Mutating a nanobody against a DUF1553 domain-containing protein

The target was a DUF1553 domain-containing protein from Cytophagales, possibly a single domain of it.

Target sequence: MLNDPMVLESARVLAQRLSLEKTTGDEKIEKAFRLILCRTPKDRELKILRQYYAGEKETFVAIPKKAVNLLAVGETPQAKLADKPAAAALMQTIMMLYNLEETIML

Starting nanobody, numbered sequentially along the chain: QVQLVESGGGLVRTGGSLRLSCAASGSISRGNIMKWYRQAPGLQREWIATILNRNTVAYASSVEGRFTGSRENEETVYLYLNNLEPEDTAVYYCEVIIFGTLRSYWGQGTQVTVSS

In silico complex, binder last:
């Protein structure tokens, strides 16, 4: 069972791992969904997640220091990432998916 | 510790509209999810909306198209209730889930009463 610091670090590690794959952002979101919720997302779920991700990425592009700070959480060594706003948005999306396991979004 | 306060409830006629507010005390520096629920007398609490960020809200089918959620900032969300019916009469509650915490926080609720 993860506590608060471990939950944040777990999300960062997964986001960084997925960010290194040669796949599209949509493919990364779907893979994160399948890893966390252990099923394929329905079309409505994927639409919501893509919209959420795009909104978060827009924020990190506007304020890059927020992305850098988020991706620095925890003690696990950081990956070298070409697109930190995208990775930070993916980490936020993973954090949101972690919370779906306890509460029903849809 | 975070405290939530819902407001904006009241008595309205069928077909009327209300805006509910949920405001957190203090600053929330982490990402969060804010959810709206309602509980009518003698019934179980019903999830009605989840506000993820400024542009992304998920709705229960019972309210989709009539209710609109929005986020002002990390601490404040709204729920616009339109075309209200007597069946919408309930206490409306807000819950916040702050990313990376082991806790969720609830408000005291705000009463919405829809008269015929």
């Amino acid at each position: 069972m993860l506590n608060d610091p471990m939950v944040l670090e777990s999300a960062r590690v997964l986001a960084q791992r997925l960010s290194l794959e040669k796949t599209t952002g949509d493919e990364k979101i779907e893979k994160a969904f399948r890893l966390i919720l252990c099923r394929t997302p329905k079309d409505r779920e994927l639409k919501i997640l893509r919209q959420y991700y795009a909104g978060e990425k827009e924020t990190f592009v506007a304020i890059p220091k927020k992305a850098v700070n988020l991706l620095a959480v925890g003690e696990t060594p950081q990956a070298k990432l070409a697109d930190k706003p995208a990775a930070a948005a993916l980490m936020q999306t993973i954090m949101m998916l972690y919370n779906l396991e306890e509460t029903i979004m849809l | 510790q975070v405290q939530l306060v819902e407001s904006g409830g009241g008595l309205v006629r069928t077909g009327g509209s209300l805006r509910l507010s949920c405001a957190a005390s203090g600053s929330i520096s982490r990402g969060n999810i804010m959810k709206w629920y309602r509980q009518a007398p003698g019934l179980q609490r019903e999830w009605i909306a989840t506000i993820l960020n400024r542009n992304t809200v998920a709705y229960a089918s019972s309210v989709e198209g009539r209710f609109t959620g929005s986020r002002e900032n990390e601490e404040t969300v709204y729920l616009y209730l339109n075309n209200l019916e007597p069946e919408d009469t309930a206490v409306y509650y807000c819950e916040v889930i702050i990313f990376g915490t082991l806790r969720s926080y609830w408000g005291q609720g705000t009463q919405v009463t829809v008269s015929s």

All structures, and all verdicts on whether a mutation helped, hurt or made no difference to binding, were computed rather than measured.

1. The first variant changed the binder's lysine 35 to asparagine in CDR1, where the lysine had formed a hydrogen bond to target Thr103. The mutation was predicted to be strongly affinity-reducing, and the starting design remained the incumbent. No reliable model of the complex emerged. Asparagine can also donate hydrogen bonds, but it is much shorter and uncharged, so it may have been unable to reach the target.

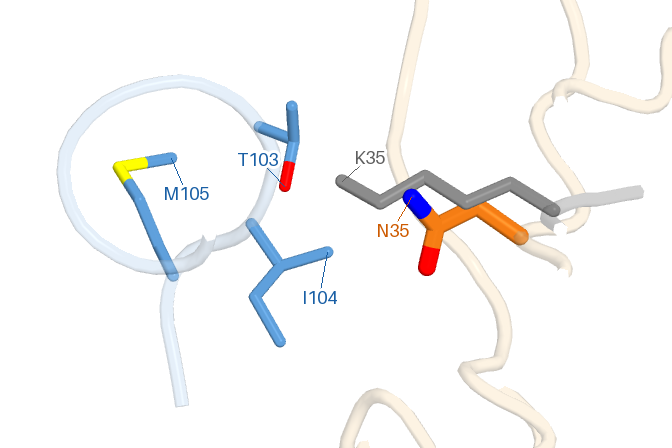
Lysine 35 to asparagine near target Thr103, Ile104 and Met105, with the old side chain in gray, the new one in orange and target residues in blue. Throughout, dashed lines are the polar contacts of just the one model drawn; a bond that most other predictions lack is treated as absent in the text.

2. The binder's alanine 58, in CDR2, was changed to leucine. The alanine had only grazed target Ile48 and Met105. The prediction was that this mutation greatly strengthened binding, and the variant became the incumbent. Leu58 packed against target Ile48 and Ile104, probably filling a hydrophobic space that a methyl group had left open. Elsewhere, binder Glu74 gained a salt bridge to target Lys66, while binder Ile33, Trp47 and Thr56 lost their packing against target Met96, Met105 and Ile48, respectively.

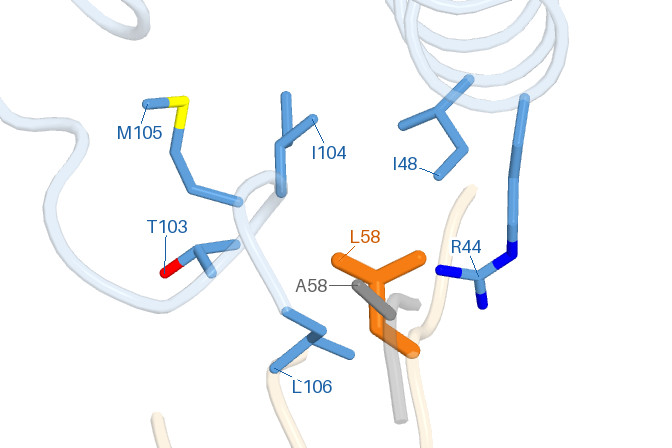
Alanine 58 to leucine, with target Ile48, Ile104, Met105 and their neighbors.

3. In the binder's CDR3, isoleucine 97, which rested against target Asn99, was changed to valine. Carrying this mutation, the binder was expected to bind far worse than the incumbent, and the variant was discarded. It could not be placed on the target with confidence. Valine is only one carbon smaller, which suggested that the full length of isoleucine mattered, either for reaching the target or for supporting the loop.

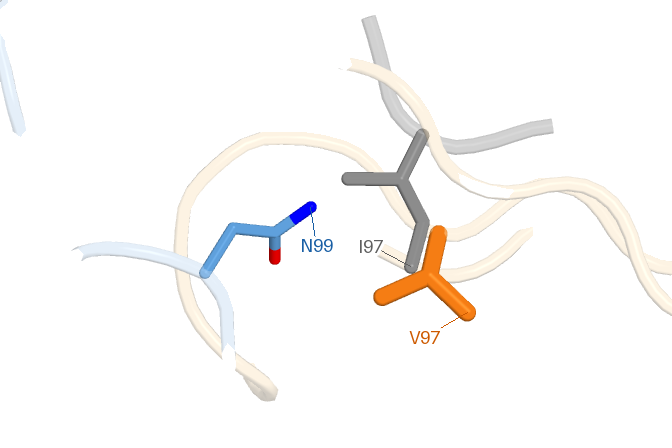
Isoleucine 97 to valine beside target Asn99.

4. This variant combined isoleucine 97 to valine with leucine 102 to glutamine, also in CDR3. In the incumbent, Ile97 lay against target Asn99 and Leu102 brushed target Leu2. Under the two mutations, predicted binding was worse, and neither was kept. Val97 made only slight contact with target Glu102, as did Gln102 with target Met1, and binder Phe99 lost its packing on target Gln92. The setback was smaller than with valine alone, so the glutamine may have partly compensated, although its faint contact did not show how.

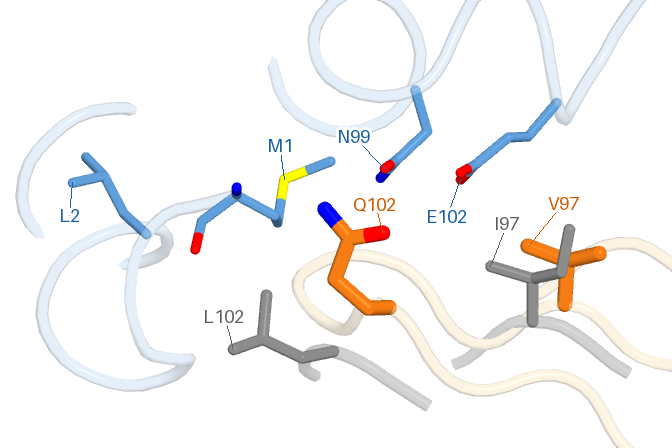
Isoleucine 97 to valine and leucine 102 to glutamine, with target Met1, Leu2, Asn99 and Glu102.

5. The binder's leucine 58, packed against target Ile48 and Ile104, was changed to aspartate. In the model, this variant associated less readily than the incumbent, so leucine stayed. Asp58 formed a salt bridge with target Arg44 and still touched Ile48, but no longer packed on Ile104. Binder Arg30, Thr56 and Leu102 gained packing on target Leu8, Ile48 and Val7, respectively, while binder Asn55 lost its backbone hydrogen bond to target Gln51. The salt bridge probably did not repay the cost of setting a charge against a hydrophobic surface.

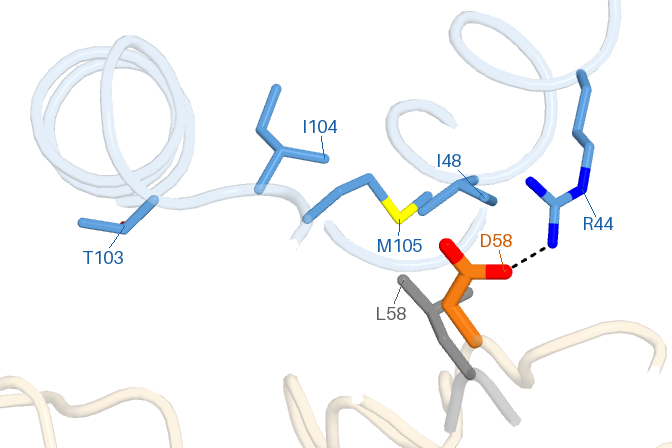
Leucine 58 to aspartate, with target Arg44, Ile48 and Ile104 among the surrounding residues.

6. Three binder mutations were combined: glycine 31 to isoleucine in CDR1, isoleucine 97 to valine and leucine 102 to glutamine. Gly31 and Leu102 had lightly touched target Gln92 and Leu2, respectively, and Ile97 had packed on target Asn99. The set was predicted to be affinity-reducing and was dropped. The binder shifted on the target, and although Gln102 packed on target Met1, neither Ile31 nor Val97 held a lasting contact. Binder Phe99 again lost target Gln92. Every variant with Val97 had fallen short, making it the likeliest liability.

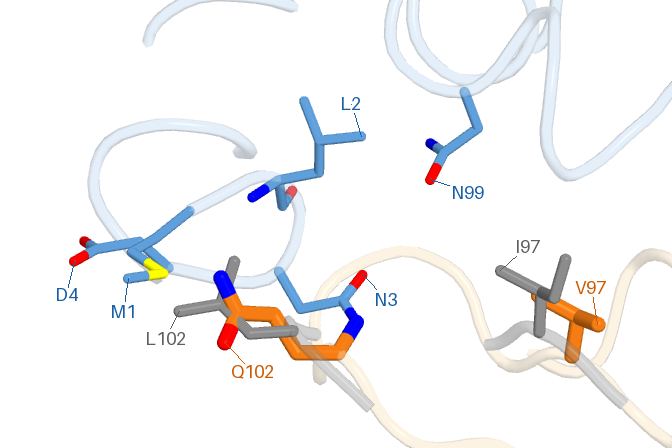
Leucine 102 to glutamine and isoleucine 97 to valine, with target Met1 to Asp4 and Asn99.

7. The next variant carried glycine 31 to isoleucine, isoleucine 33 to alanine and leucine 102 to glutamine. The original residues had made only glancing contacts, with target Gln92, Met96 and Leu2, respectively. The calculation suggested that these mutations strengthened binding, and all three passed into a new incumbent. The binder settled in a shifted position, with Ile31 packed against target Gln92 and Met95, Ala33 just touching target Thr103, and Gln102 just touching target Glu102. Binder Thr56, Ile97 and Phe99 gained packing on target Gln51, Glu102 and Asn99, respectively. The binder's Glu74 salt bridge was lost, as was the contact of its Phe99 with target Gln92. A larger side chain at 31 and a smaller one at 33 may have seated CDR1 better against the helix. No single mutation could be credited, however, since this variant differed from the previous one both in having Ala33 and in keeping Ile97.

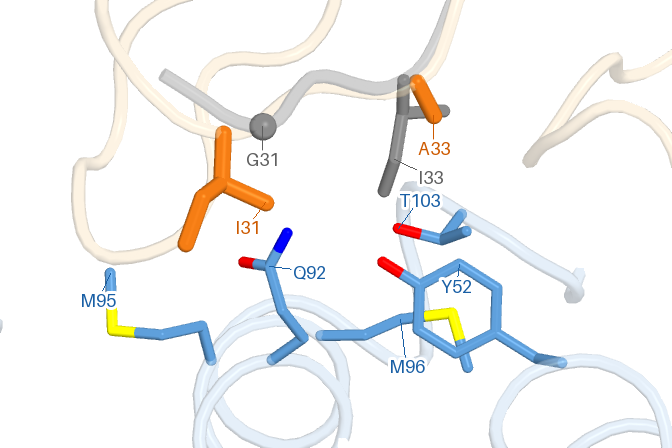
Glycine 31 to isoleucine and isoleucine 33 to alanine, with target Tyr52, Gln92, Met95, Met96 and Thr103.

8. The binder's arginine 30 was changed to asparagine and its asparagine 53 to alanine. Arg30 had packed against target Asp4 and formed a salt bridge with it. Asn53 had packed on target Tyr52 and hydrogen-bonded to its backbone and to target Glu56. With both mutations, the binder was expected to bind far worse than the incumbent, and they were rejected. No dependable binding geometry was found. Removing a charge pair and a hydrogen-bonding amide together probably loosened both CDR1 and CDR2, but their shares could not be separated.

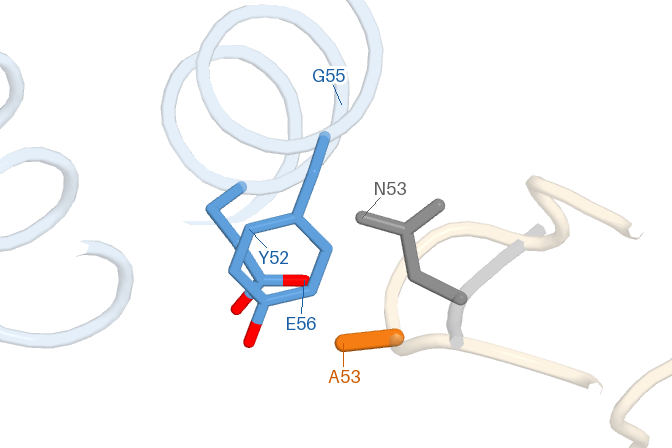
Asparagine 53 to alanine, laid onto the incumbent's pose, with target Tyr52, Gly55 and Glu56.

9. The binder's glutamine 102, in marginal contact with target Glu102, was changed to isoleucine. Under this mutation, computed binding was worse, so glutamine was retained. Ile102 found no stable partner on the target. Binder Glu74 regained its salt bridge to target Lys66, while binder Thr56 lost its packing on target Gln51. A polar side chain may suit this peripheral position better, but the contacts offered no clear explanation.

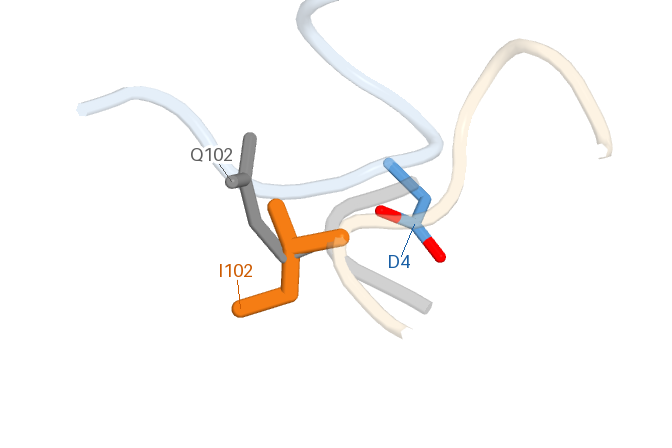
Glutamine 102 to isoleucine near target Asp4, with the old binder laid onto the new pose.

10. This variant changed the binder's isoleucine 31 to glutamate and asparagine 55 to arginine. Ile31 had packed on target Gln92 and Met95. Asn55 had lain against target Gly55, hydrogen-bonding to target Glu58 and, through its own backbone, to target Gln51. The variant was modelled as associating much less readily than the incumbent and was set aside. Glu31 kept only the Gln92 contact, while Arg55 packed on target Ala54 and Gly55 and formed a salt bridge with Glu58. Binder Thr56 traded packing on target Gln51 for Tyr52, and binder Lys35 and Ile97 lost their hydrogen bond and packing, respectively, with target Glu102. The new salt bridge apparently failed to offset these losses, though either mutation could have been responsible.

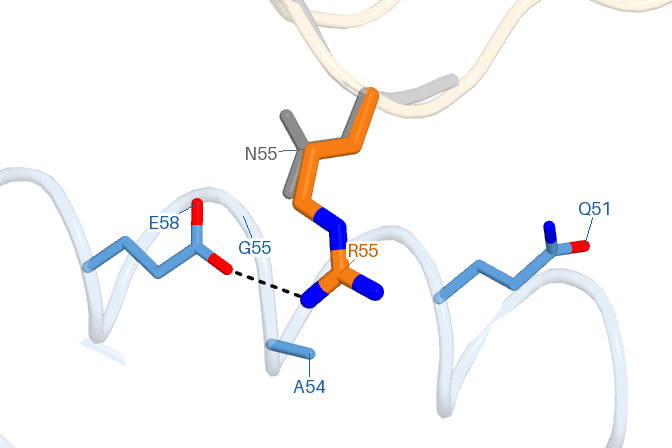
Asparagine 55 to arginine, with target Gln51, Ala54, Gly55 and Glu58.

11. The binder's arginine 30 was changed to lysine, arginine 54 to tyrosine and threonine 56 to tyrosine. Arg30 had paired with target Asp4, Arg54 had made no consistent contact, and Thr56 had packed on target Gln51 and hydrogen-bonded to the backbone of target Tyr52. The combination was predicted to be strongly affinity-reducing and was not adopted. It gave no trustworthy complex. A tyrosine ring may have been too bulky where threonine had approached the helix backbone, but the other mutations could not be cleared.

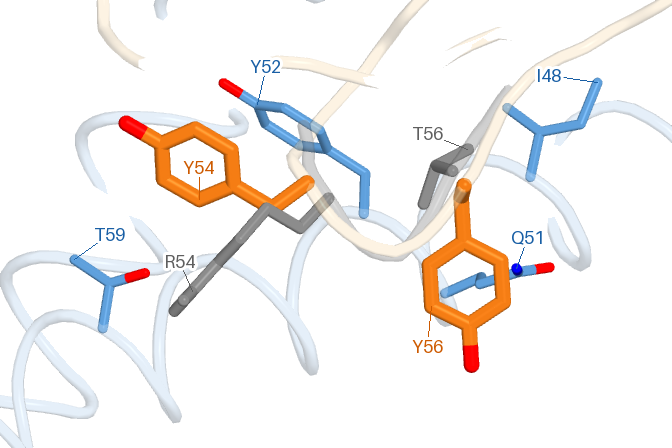
Arginine 54 to tyrosine and threonine 56 to tyrosine, laid onto the incumbent's pose, with target Ile48, Gln51, Tyr52 and Thr59.

12. In the binder's CDR3, isoleucine 98, which only skimmed target Asn99, was changed to threonine. The prediction was that this greatly weakened binding, and the incumbent stood. Thr98 made the same slight contact, but binder Ile31 lost its packing on target Gln92 and Met95, and binder Thr56 lost target Gln51. The effect therefore seemed indirect: a hydroxyl group in a nonpolar position may have unsettled the neighboring loops.

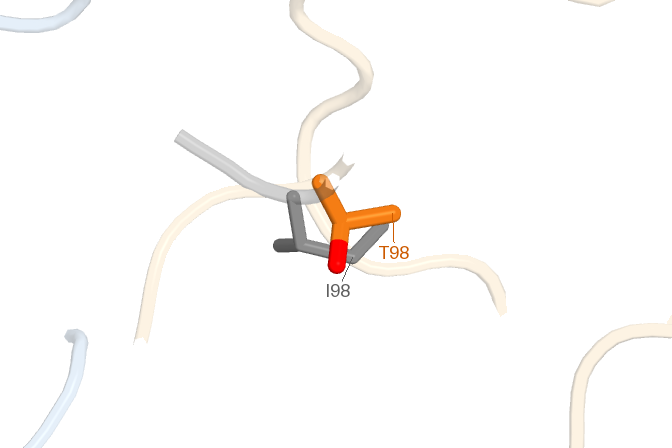
Isoleucine 98 to threonine, with no target residue close enough to be drawn.

13. The binder's isoleucine 98 was changed to methionine and its glycine 100 to tyrosine. Both had adjoined target Asn99, Ile98 through a slight contact and Gly100 through a backbone hydrogen bond. Carrying the pair, the binder was expected to bind far worse than the incumbent, and neither mutation was kept. Its position on the target could not be established. Glycine permits close approaches and backbone angles that tyrosine disfavors, which could explain the result, though the unbranched methionine may also have altered the loop.

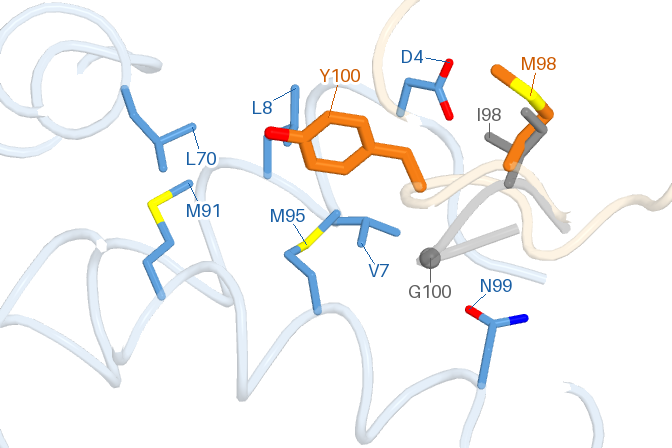
Isoleucine 98 to methionine and glycine 100 to tyrosine, laid onto the incumbent's pose, with target residues including Val7, Leu8, Met95 and Asn99.

14. In the binder's CDR2, leucine 52 was changed to phenylalanine. The leucine had nestled among target Tyr52, Met96 and Thr103. Under this mutation, predicted binding was far worse, so leucine remained. Phe52 still packed on target Tyr52 and Met96 but lost Thr103, and binder Thr101 lost its backbone hydrogen bond to target Asn99. The rigid ring probably fitted this site poorly and disturbed the seating of CDR3.

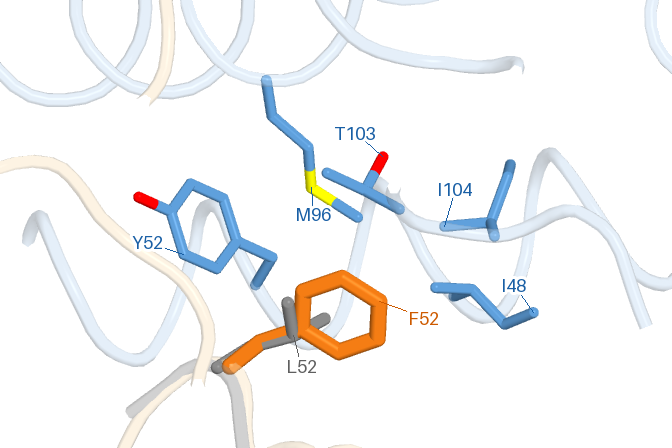
Leucine 52 to phenylalanine, with target Ile48, Tyr52, Met96, Thr103 and Ile104.

15. The binder's leucine 58, lying against target Ile48 and Ile104, was changed to phenylalanine. This variant was computed to associate much less readily than the incumbent and was discarded. No convincing arrangement of the complex was obtained. Since leucine had now outperformed alanine, aspartate and phenylalanine, the site appeared to need a hydrophobic side chain of intermediate size.

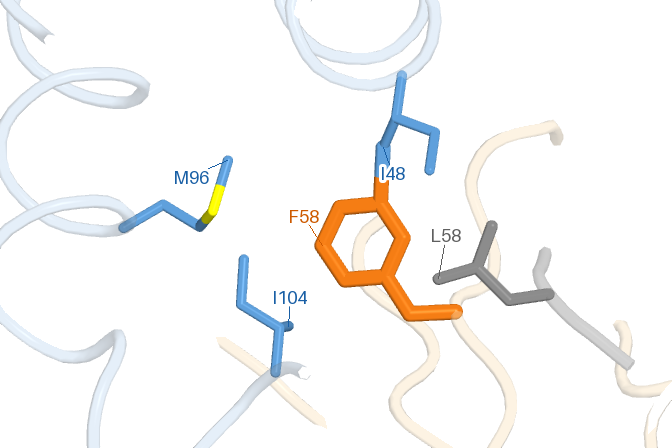
Leucine 58 to phenylalanine, with target Ile48, Met96 and Ile104.

16. Two mutations were made in the binder's CDR3: isoleucine 98 to valine and tyrosine 105 to methionine. Ile98 had grazed target Asn99, and Tyr105 had held no persistent contact. The pair was predicted to be affinity-enhancing, and the variant replaced the incumbent. Val98 packed on target Met1 and Asn3, and Met105 on target Met1. In CDR1, binder Ser27 gained a backbone-to-backbone hydrogen bond with target Met1, and binder Ser29 packed on target Leu2. Valine resembles threonine in shape but remains nonpolar, and together with the flexible methionine it may have made room for the target's N-terminus. Neither mutation was tested alone.

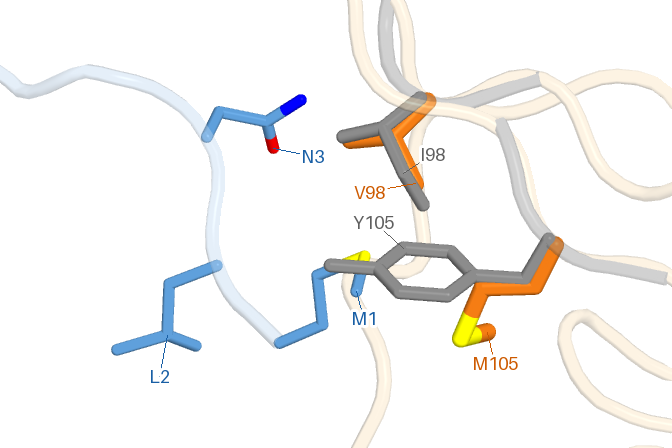
Isoleucine 98 to valine and tyrosine 105 to methionine, with target Met1, Leu2 and Asn3.

The variant from trial 16 was the best overall, with a confidently modelled interface and far better predicted binding than the starting design. It carried glycine 31 to isoleucine, isoleucine 33 to alanine, alanine 58 to leucine, isoleucine 98 to valine, leucine 102 to glutamine and tyrosine 105 to methionine.

Final sequence: QVQLVESGGGLVRTGGSLRLSCAASGSISRINAMKWYRQAPGLQREWIATILNRNTVLYASSVEGRFTGSRENEETVYLYLNNLEPEDTAVYYCEVIVFGTQRSMWGQGTQVTVSS

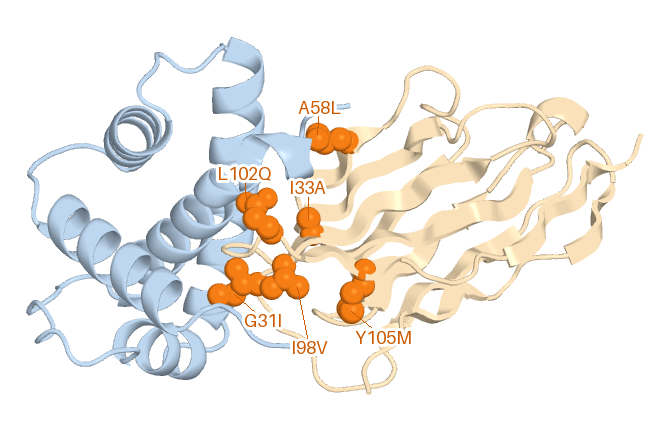
The whole final complex, with the target in pale blue, the binder in pale orange and the side chains that differ from the start as orange spheres.

The predictions favored medium-sized aliphatic side chains against this target's helices. Binder Leu58 on target Ile48 and Ile104 was the clearest case, supported by Leu52 on target Tyr52 and Met96 and Ile97 on target Asn99 and Glu102. Binder Ile31, which arrived together with the small Ala33 and polar Gln102, covered target Gln92 and Met95. The binder's existing Phe99 lay across target Met95, Met96, Asn99 and Thr103, and its framework Trp47 met target Leu106.

Around this core, the favored design kept a long lysine at 35 to reach the backbone of target Glu102, and compact polar residues at 53 and 56 to hydrogen-bond with the helix around target Tyr52. The backbones of binder Gly100 and Thr101 bonded to target Asn99, and binder Glu74 paired with target Lys66. Nonpolar Val98 and Met105, with Ser27 and Ser29, held the target's N-terminal residues, which might be less available if the domain continues into a longer chain.

The predictions disfavored phenylalanine at binder positions 52 and 58, shorter side chains at 35 and 97, threonine at 98 and isoleucine at 102. Tyrosines at 56 and 100 and the removal of Asn53 were also suspect, though tested only in combination. New salt bridges brought no predicted gain in the variants that gave up hydrophobic packing.